# Reshaping a nanobody against a DUF3572 protein

The target was a DUF3572 domain-containing protein from Pseudomonadota: MKSEQAETIALQALSFLVRDDKLLSHFLMTTGLTPQELKKRIREPDLLGGVLDAILSNDTILLDFCNATSLSPETIVMARRALPGGFTIE

The starting binder was a 121-residue nanobody: QVQLVESGGGVVQPGRSLRLSCAASGFFLSYSAMGWYRQAPGKQRELVASIEAYGDETNYADSVKGRFTISRDNSKNTMYLQMNSLKPEDTAVYYCAKRDGNFFGKANIYWGQGTQVTVSS

The site on the target combined helical surface, including Asp53, Asp59, Leu62, Leu63, Glu74, Val77 and Arg81, with a loop running from Pro84 to Glu90. Numbering is sequential along each chain and follows no antibody scheme. Every structure and binding verdict here came from computation, not measurement. Each mutant was built on the running best, initially the starting design, and compared with it.

1. The first mutant modeled was F28K+I51Y+K106Q, and it appeared to impair binding severely. The binder's Phe28 had rested against target Asp59, Leu62 and Leu63, its Lys106 had hydrogen-bonded to the target's Thr30 backbone, and its Ile51 had no steady contact. The mutant had no reliable pose, but lysine plausibly made a poor partner for two leucines.

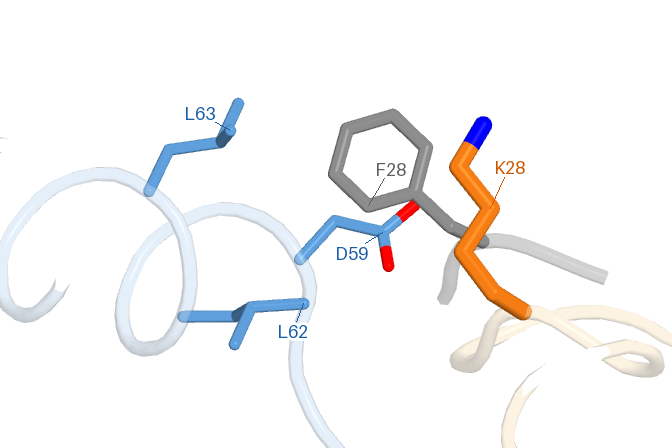
F28K near target Asp59, Leu62 and Leu63, with the old side chain gray, the new one orange and target residues blue. These views use one predicted model apiece and draw its polar contacts as dashes; the description keeps to bonds found in a majority of the models.

2. In the model, S32K+A107I appeared to leave the binder far worse at binding. Neither original residue had steadily touched the target, and the mutant could not be placed with confidence, so contacts did not explain the loss.

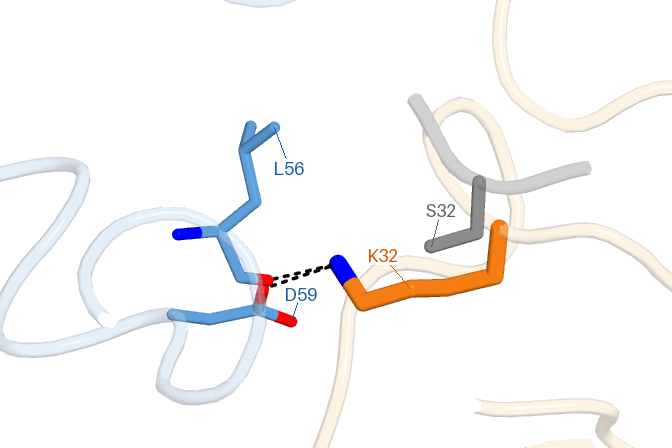
S32K with target Leu56 and Asp59.

3. G26N+R99Y was expected to leave affinity about intact. The binder's Asn26 kept the backbone hydrogen bond to target Asp59 and added one to Asn58. Its Tyr99 lost arginine's bond to the target's Thr88 backbone but lay against Phe87 as well as Ile89, perhaps an even trade. Neither swap was kept.

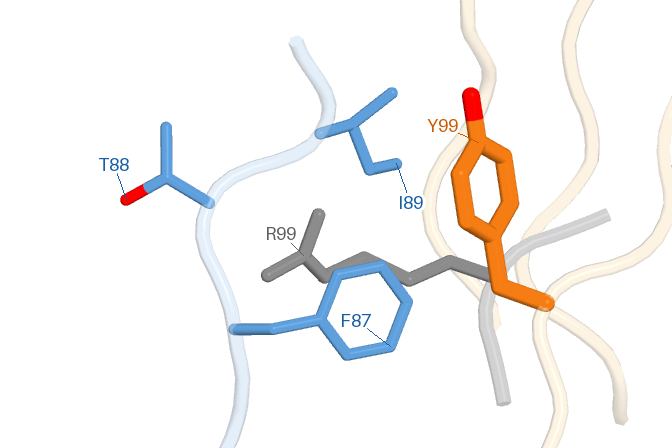
R99Y with target Phe87, Thr88 and Ile89.

4. One would have expected S50P+R99E+F104S to bind about as tightly as the running best. The binder's Glu99 leaned on target Phe87 and Ile89, while its Pro50 and Ser104 made no steady contact. Losing Phe104's contacts with target Leu33, Arg41 and Leu47 therefore seemed affordable, although new contacts with target Ser57 may have compensated. The running best stood.

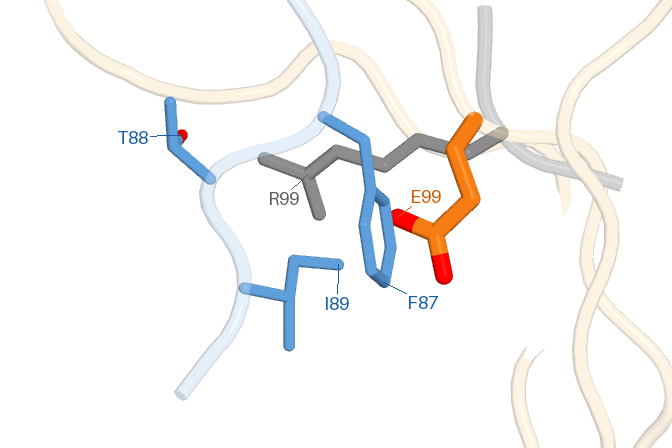
R99E with target Phe87, Thr88 and Ile89.

5. Next came G26N+D100Y, which appeared to leave modeled binding essentially unaffected. The binder's Asn26 again held the backbone bond to target Asp59. Its Asp100 had only grazed target Asp53 and Ser57, whereas Tyr100 settled against target Thr30 and Ser57. The added contact brought no clear benefit, and the mutant was set aside.

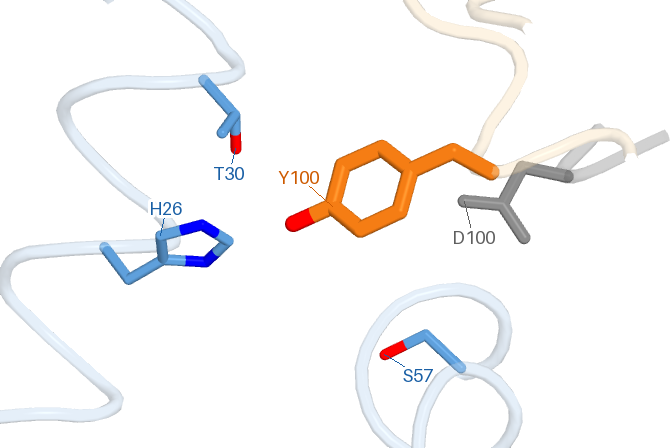
D100Y with target His26, Thr30 and Ser57.

6. F27G+F103Q appeared, in the model, to make a much poorer binder. The binder's Phe103 had sat against target Thr31 and Gly50, while its Phe27 only brushed the site. No dependable pose emerged. A polar glutamine may have replaced the ring badly, or glycine may have loosened the binder's CDR1 loop.

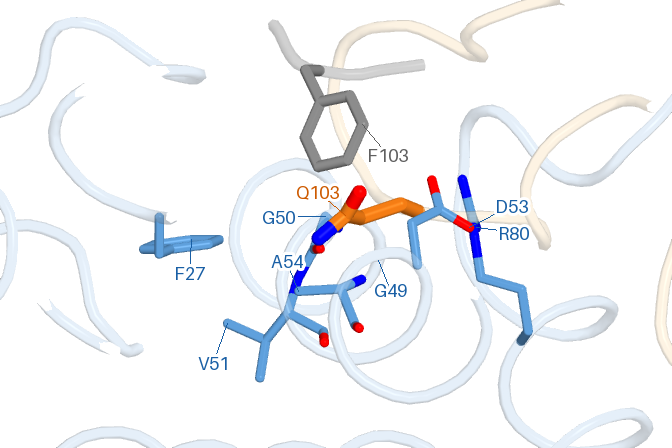
F103Q laid onto the earlier design's pose, near target Phe27, Gly50, Asp53 and Arg80.

7. D100I+G101E was expected to lower affinity. Both original binder residues had lightly touched target Asp53, so a glutamate at 101 could have brought two negative charges together or crowded a space suited to glycine. The mutant's pose was too uncertain to tell.

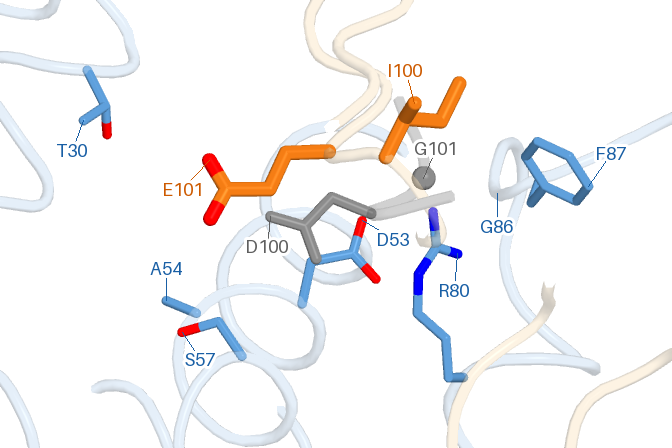
G101E and D100I with target residues including Asp53, Ser57 and Arg80.

8. One would have expected G26Y+G101I to bind far more weakly than the running best. The two binder glycines had lain beside target Asp59 and Asp53, respectively, and their bulky replacements yielded no convincing complex. Position 26 had accepted asparagine, so suspicion fell somewhat more on losing Gly101, though tyrosine might also have been too large.

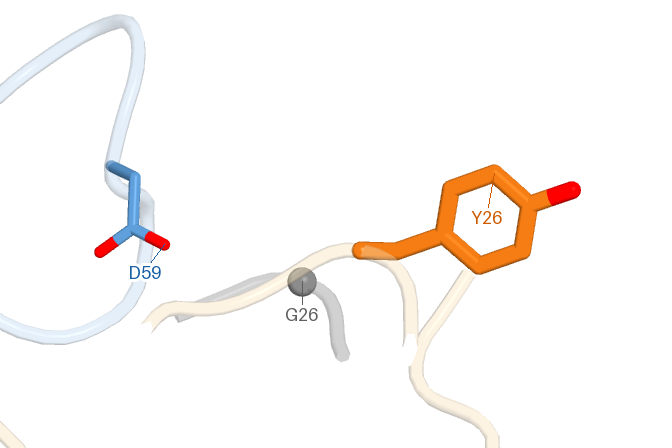
G26Y with target Asp59.

9. Modeling G26A+M34L suggested impaired binding. The binder's Gly26 had bonded to target Asp59 through its backbone, which alanine could also do in principle, and its Met34 had barely reached target Ile89. With no trustworthy new pose, the contacts offered no explanation.

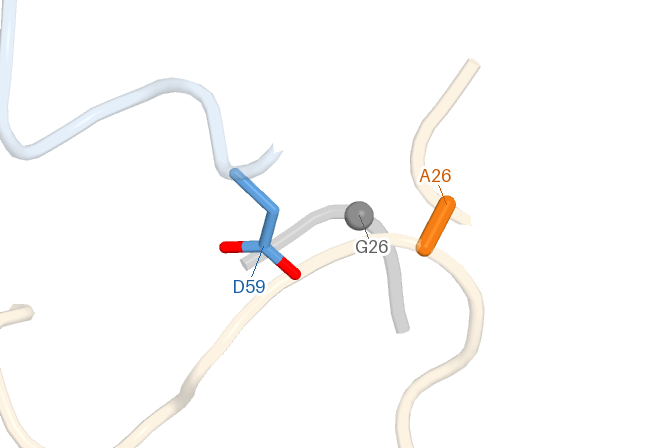
G26A with target Asp59.

10. In the model, F28I+Y31K+Y54K left the binder far worse at binding. Besides Phe28, it removed the binder's Tyr31, which had touched target Leu62, Pro73 and Val77 and hydrogen-bonded to Glu74. The binder's Tyr54, which had covered target Glu74 and Val77, went too. The pose became uncertain, suggesting that positive charges near Glu74 could not make up for three lost rings.

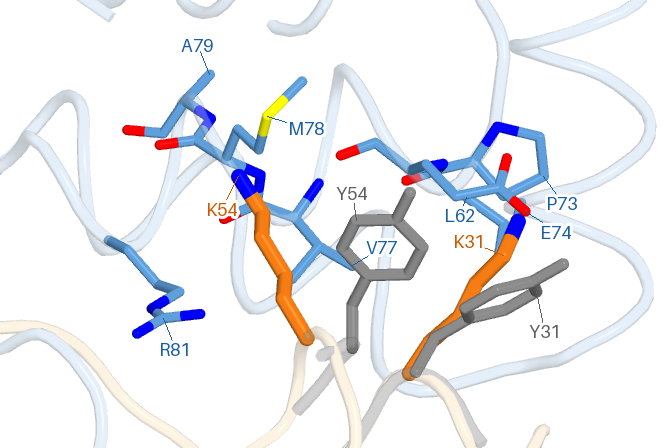
Y54K and Y31K laid onto the earlier design's pose, near target Leu62, Glu74, Val77 and Arg81.

11. F28S+Y54F+R99K was expected to lower affinity sharply. No reliable pose was found, but the swaps at binder positions 54 and 99 were chemically mild. The likeliest cause was serine at 28, too small and polar to cover target Leu62 and Leu63.

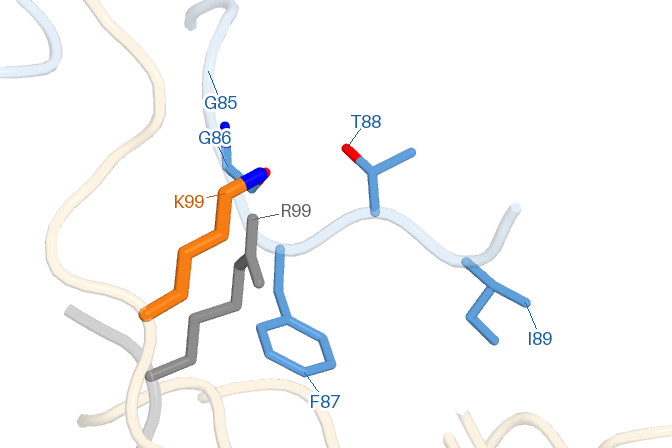
R99K with the target loop from Gly85 to Ile89.

12. Compared with the running best, A33W+R99L+K106N was expected to bind much more weakly. The binder's Arg99 and Lys106 had both hydrogen-bonded to the target backbone, and its Ala33 had just reached target Phe87 and Ile89. The mutant could not be confidently placed. Since position 99 had tolerated other residues, crowding by tryptophan was one plausible cause.

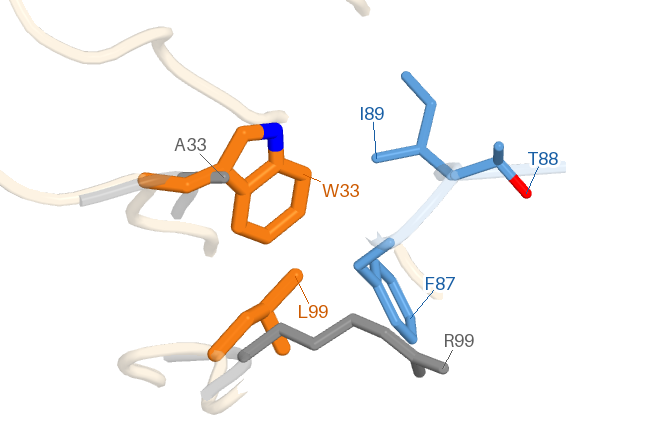
R99L and A33W with target Phe87, Thr88 and Ile89.

13. The next model carried Y31P+R99E+F103Y, which appeared to impair binding greatly. Its pose was unresolved, but binder Glu99 had been tolerated in mutant 4, pointing toward the other swaps. Proline removed the ring facing target Pro73 and Val77, and the added hydroxyl at binder position 103 may have fitted poorly near target Gly50.

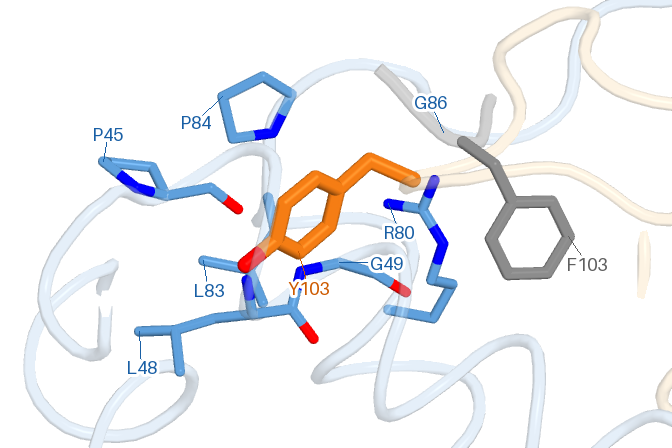
F103Y laid onto the earlier design's pose, near target Pro45, Leu48, Gly49 and Arg80.

14. S32Y+E52R+A107L appeared to leave the modeled binder far worse off. Of the three original residues, only Glu52 had even a slight contact, with target Phe87, and no credible new pose formed. Arginine might have been repelled by target Arg81, or larger residues at binder positions 32 and 107 might have lacked room.

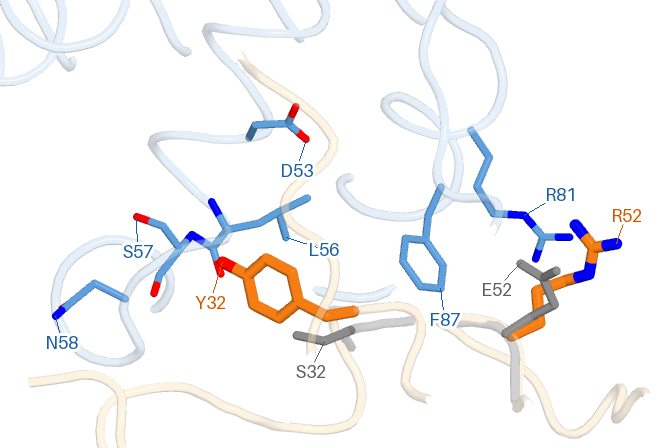
E52R and S32Y laid onto the earlier design's pose, near target Asp53, Ser57, Arg81 and Phe87.

15. A53G+D100L was expected to raise affinity. The binder's Gly53 kept its backbone hydrogen bond to target Arg81 and gained one to the Phe87 backbone. Its Leu100 barely met target Asp53, but its Arg99 now formed a salt bridge with that aspartate, despite lying close to target Arg80. Removing a neighboring negative charge may have encouraged this pairing, though neither swap was tested alone. Both entered the running best.

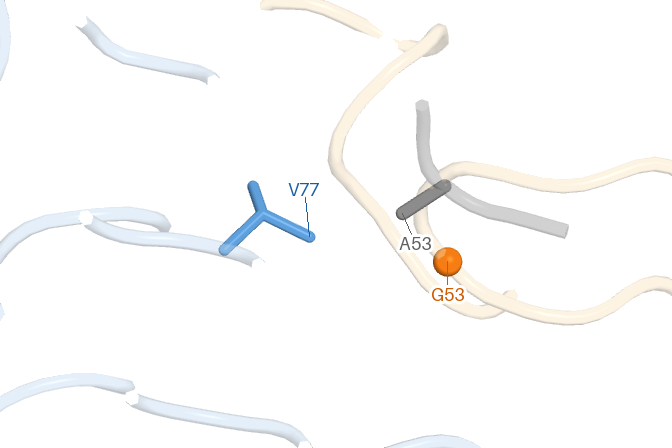
A53G with target Val77.

16. One would have expected E52S+L100V+K106R to bind about as tightly as the new running best. There, binder Glu52 had formed a salt bridge with target Arg81 and rested on Phe87, both of which Ser52 only skimmed. The binder's Val100 made glancing contacts and its Arg106 no steady ones. New packing elsewhere, on target Ile89 and Met78, may have offset the loss. The swaps were not carried forward.

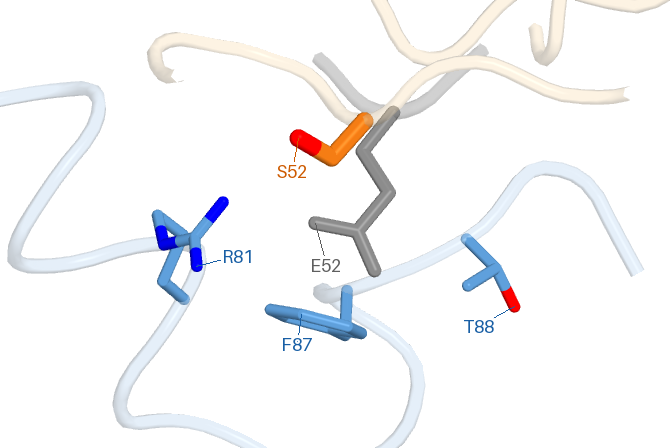
E52S with target Arg81, Phe87 and Thr88.

17. When F28I+Y54D+I109M was modeled, it appeared to impair binding severely. The replaced residues had contacted the target's Leu62 and Leu63, Glu74 and Val77, and Ile89, respectively, and no firm pose remained. Losing binder Phe28 again probably hurt, and an aspartate beside target Glu74 may have added repulsion.

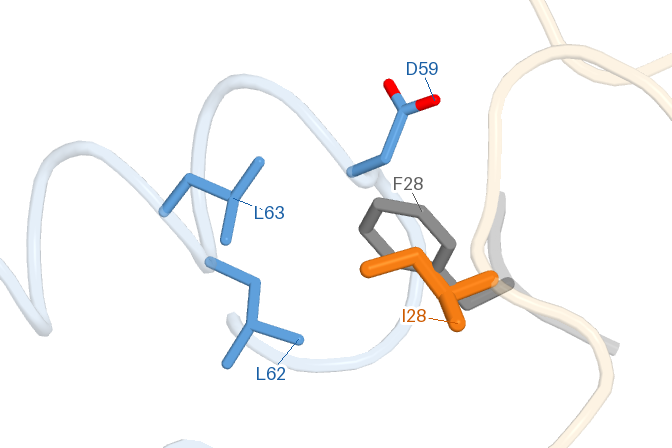
F28I with target Asp59, Leu62 and Leu63.

18. In the model, L100V+N102Y+I109L appeared to leave the binder better at binding. Its Asn102 had engaged target Gly85, whereas Tyr102 spread over Pro84 and Gly85 and made a backbone hydrogen bond to target Asp53. Binder Leu109 still touched target Ile89, now joined by binder Ser50, while Val100 stayed peripheral. Binder Tyr31 and Glu52 lost their packing on target Leu62 and Phe87, respectively. A ring against proline plausibly helped, but no mutant isolated it. All three swaps were kept.

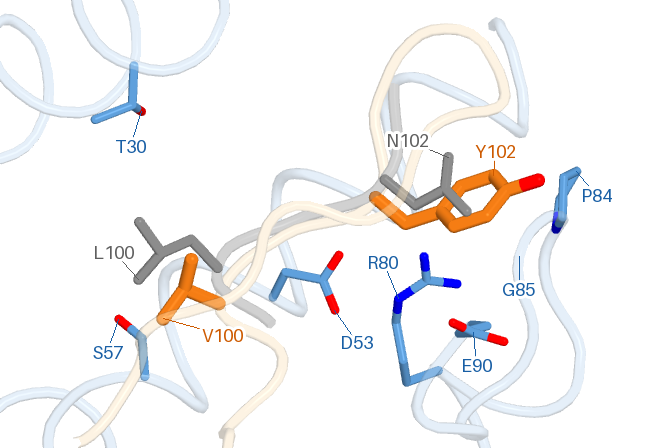
N102Y and L100V with target residues including Asp53, Ser57, Pro84 and Gly85.

The overall best design carried A53G+D100V+N102Y+I109L relative to the start: QVQLVESGGGVVQPGRSLRLSCAASGFFLSYSAMGWYRQAPGKQRELVASIEGYGDETNYADSVKGRFTISRDNSKNTMYLQMNSLKPEDTAVYYCAKRVGYFFGKANLYWGQGTQVTVSS

It was predicted to bind far better than the starting nanobody, with moderate confidence in the modeled interface.

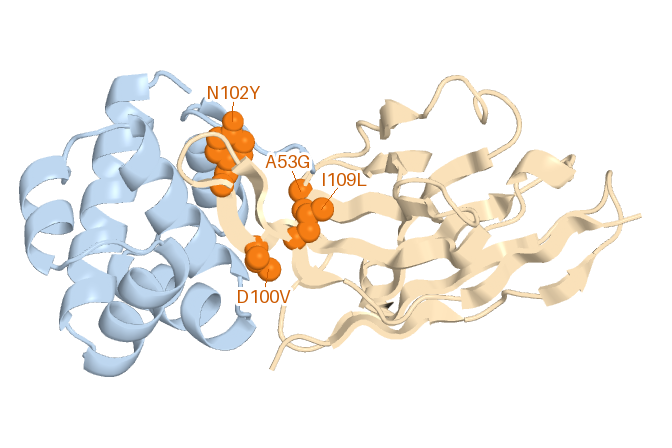
The final complex, with the target pale blue, the binder pale orange and side chains that differ from the start as orange spheres.

Against this target's helices, the predictions favored aromatic binder residues: Phe28 on target Leu62 and Leu63, Tyr31 and Tyr54 around target Glu74 and Val77, and Phe103 on target Phe27, Thr31 and Gly50. Every mutant that changed one of these fared far worse, though always with other swaps present. The ring of binder Phe104 seemed more dispensable.

Along the target loop, the favored combination was binder Gly53, Tyr102 against target Pro84 and Gly85, and nonpolar packing around target Ile89 from binder Tyr37, Leu47 and Leu109. Near target Asp53, it paired an aliphatic residue at binder position 100 with a salt bridge from Arg99.

The predictions argued against stripping the helix-facing rings, replacing binder Gly101, or enlarging binder positions 32 and 107 together, and more tentatively against bulk at position 33. Because the swaps came in groups, these preferences were firmer for the combinations than for any single residue.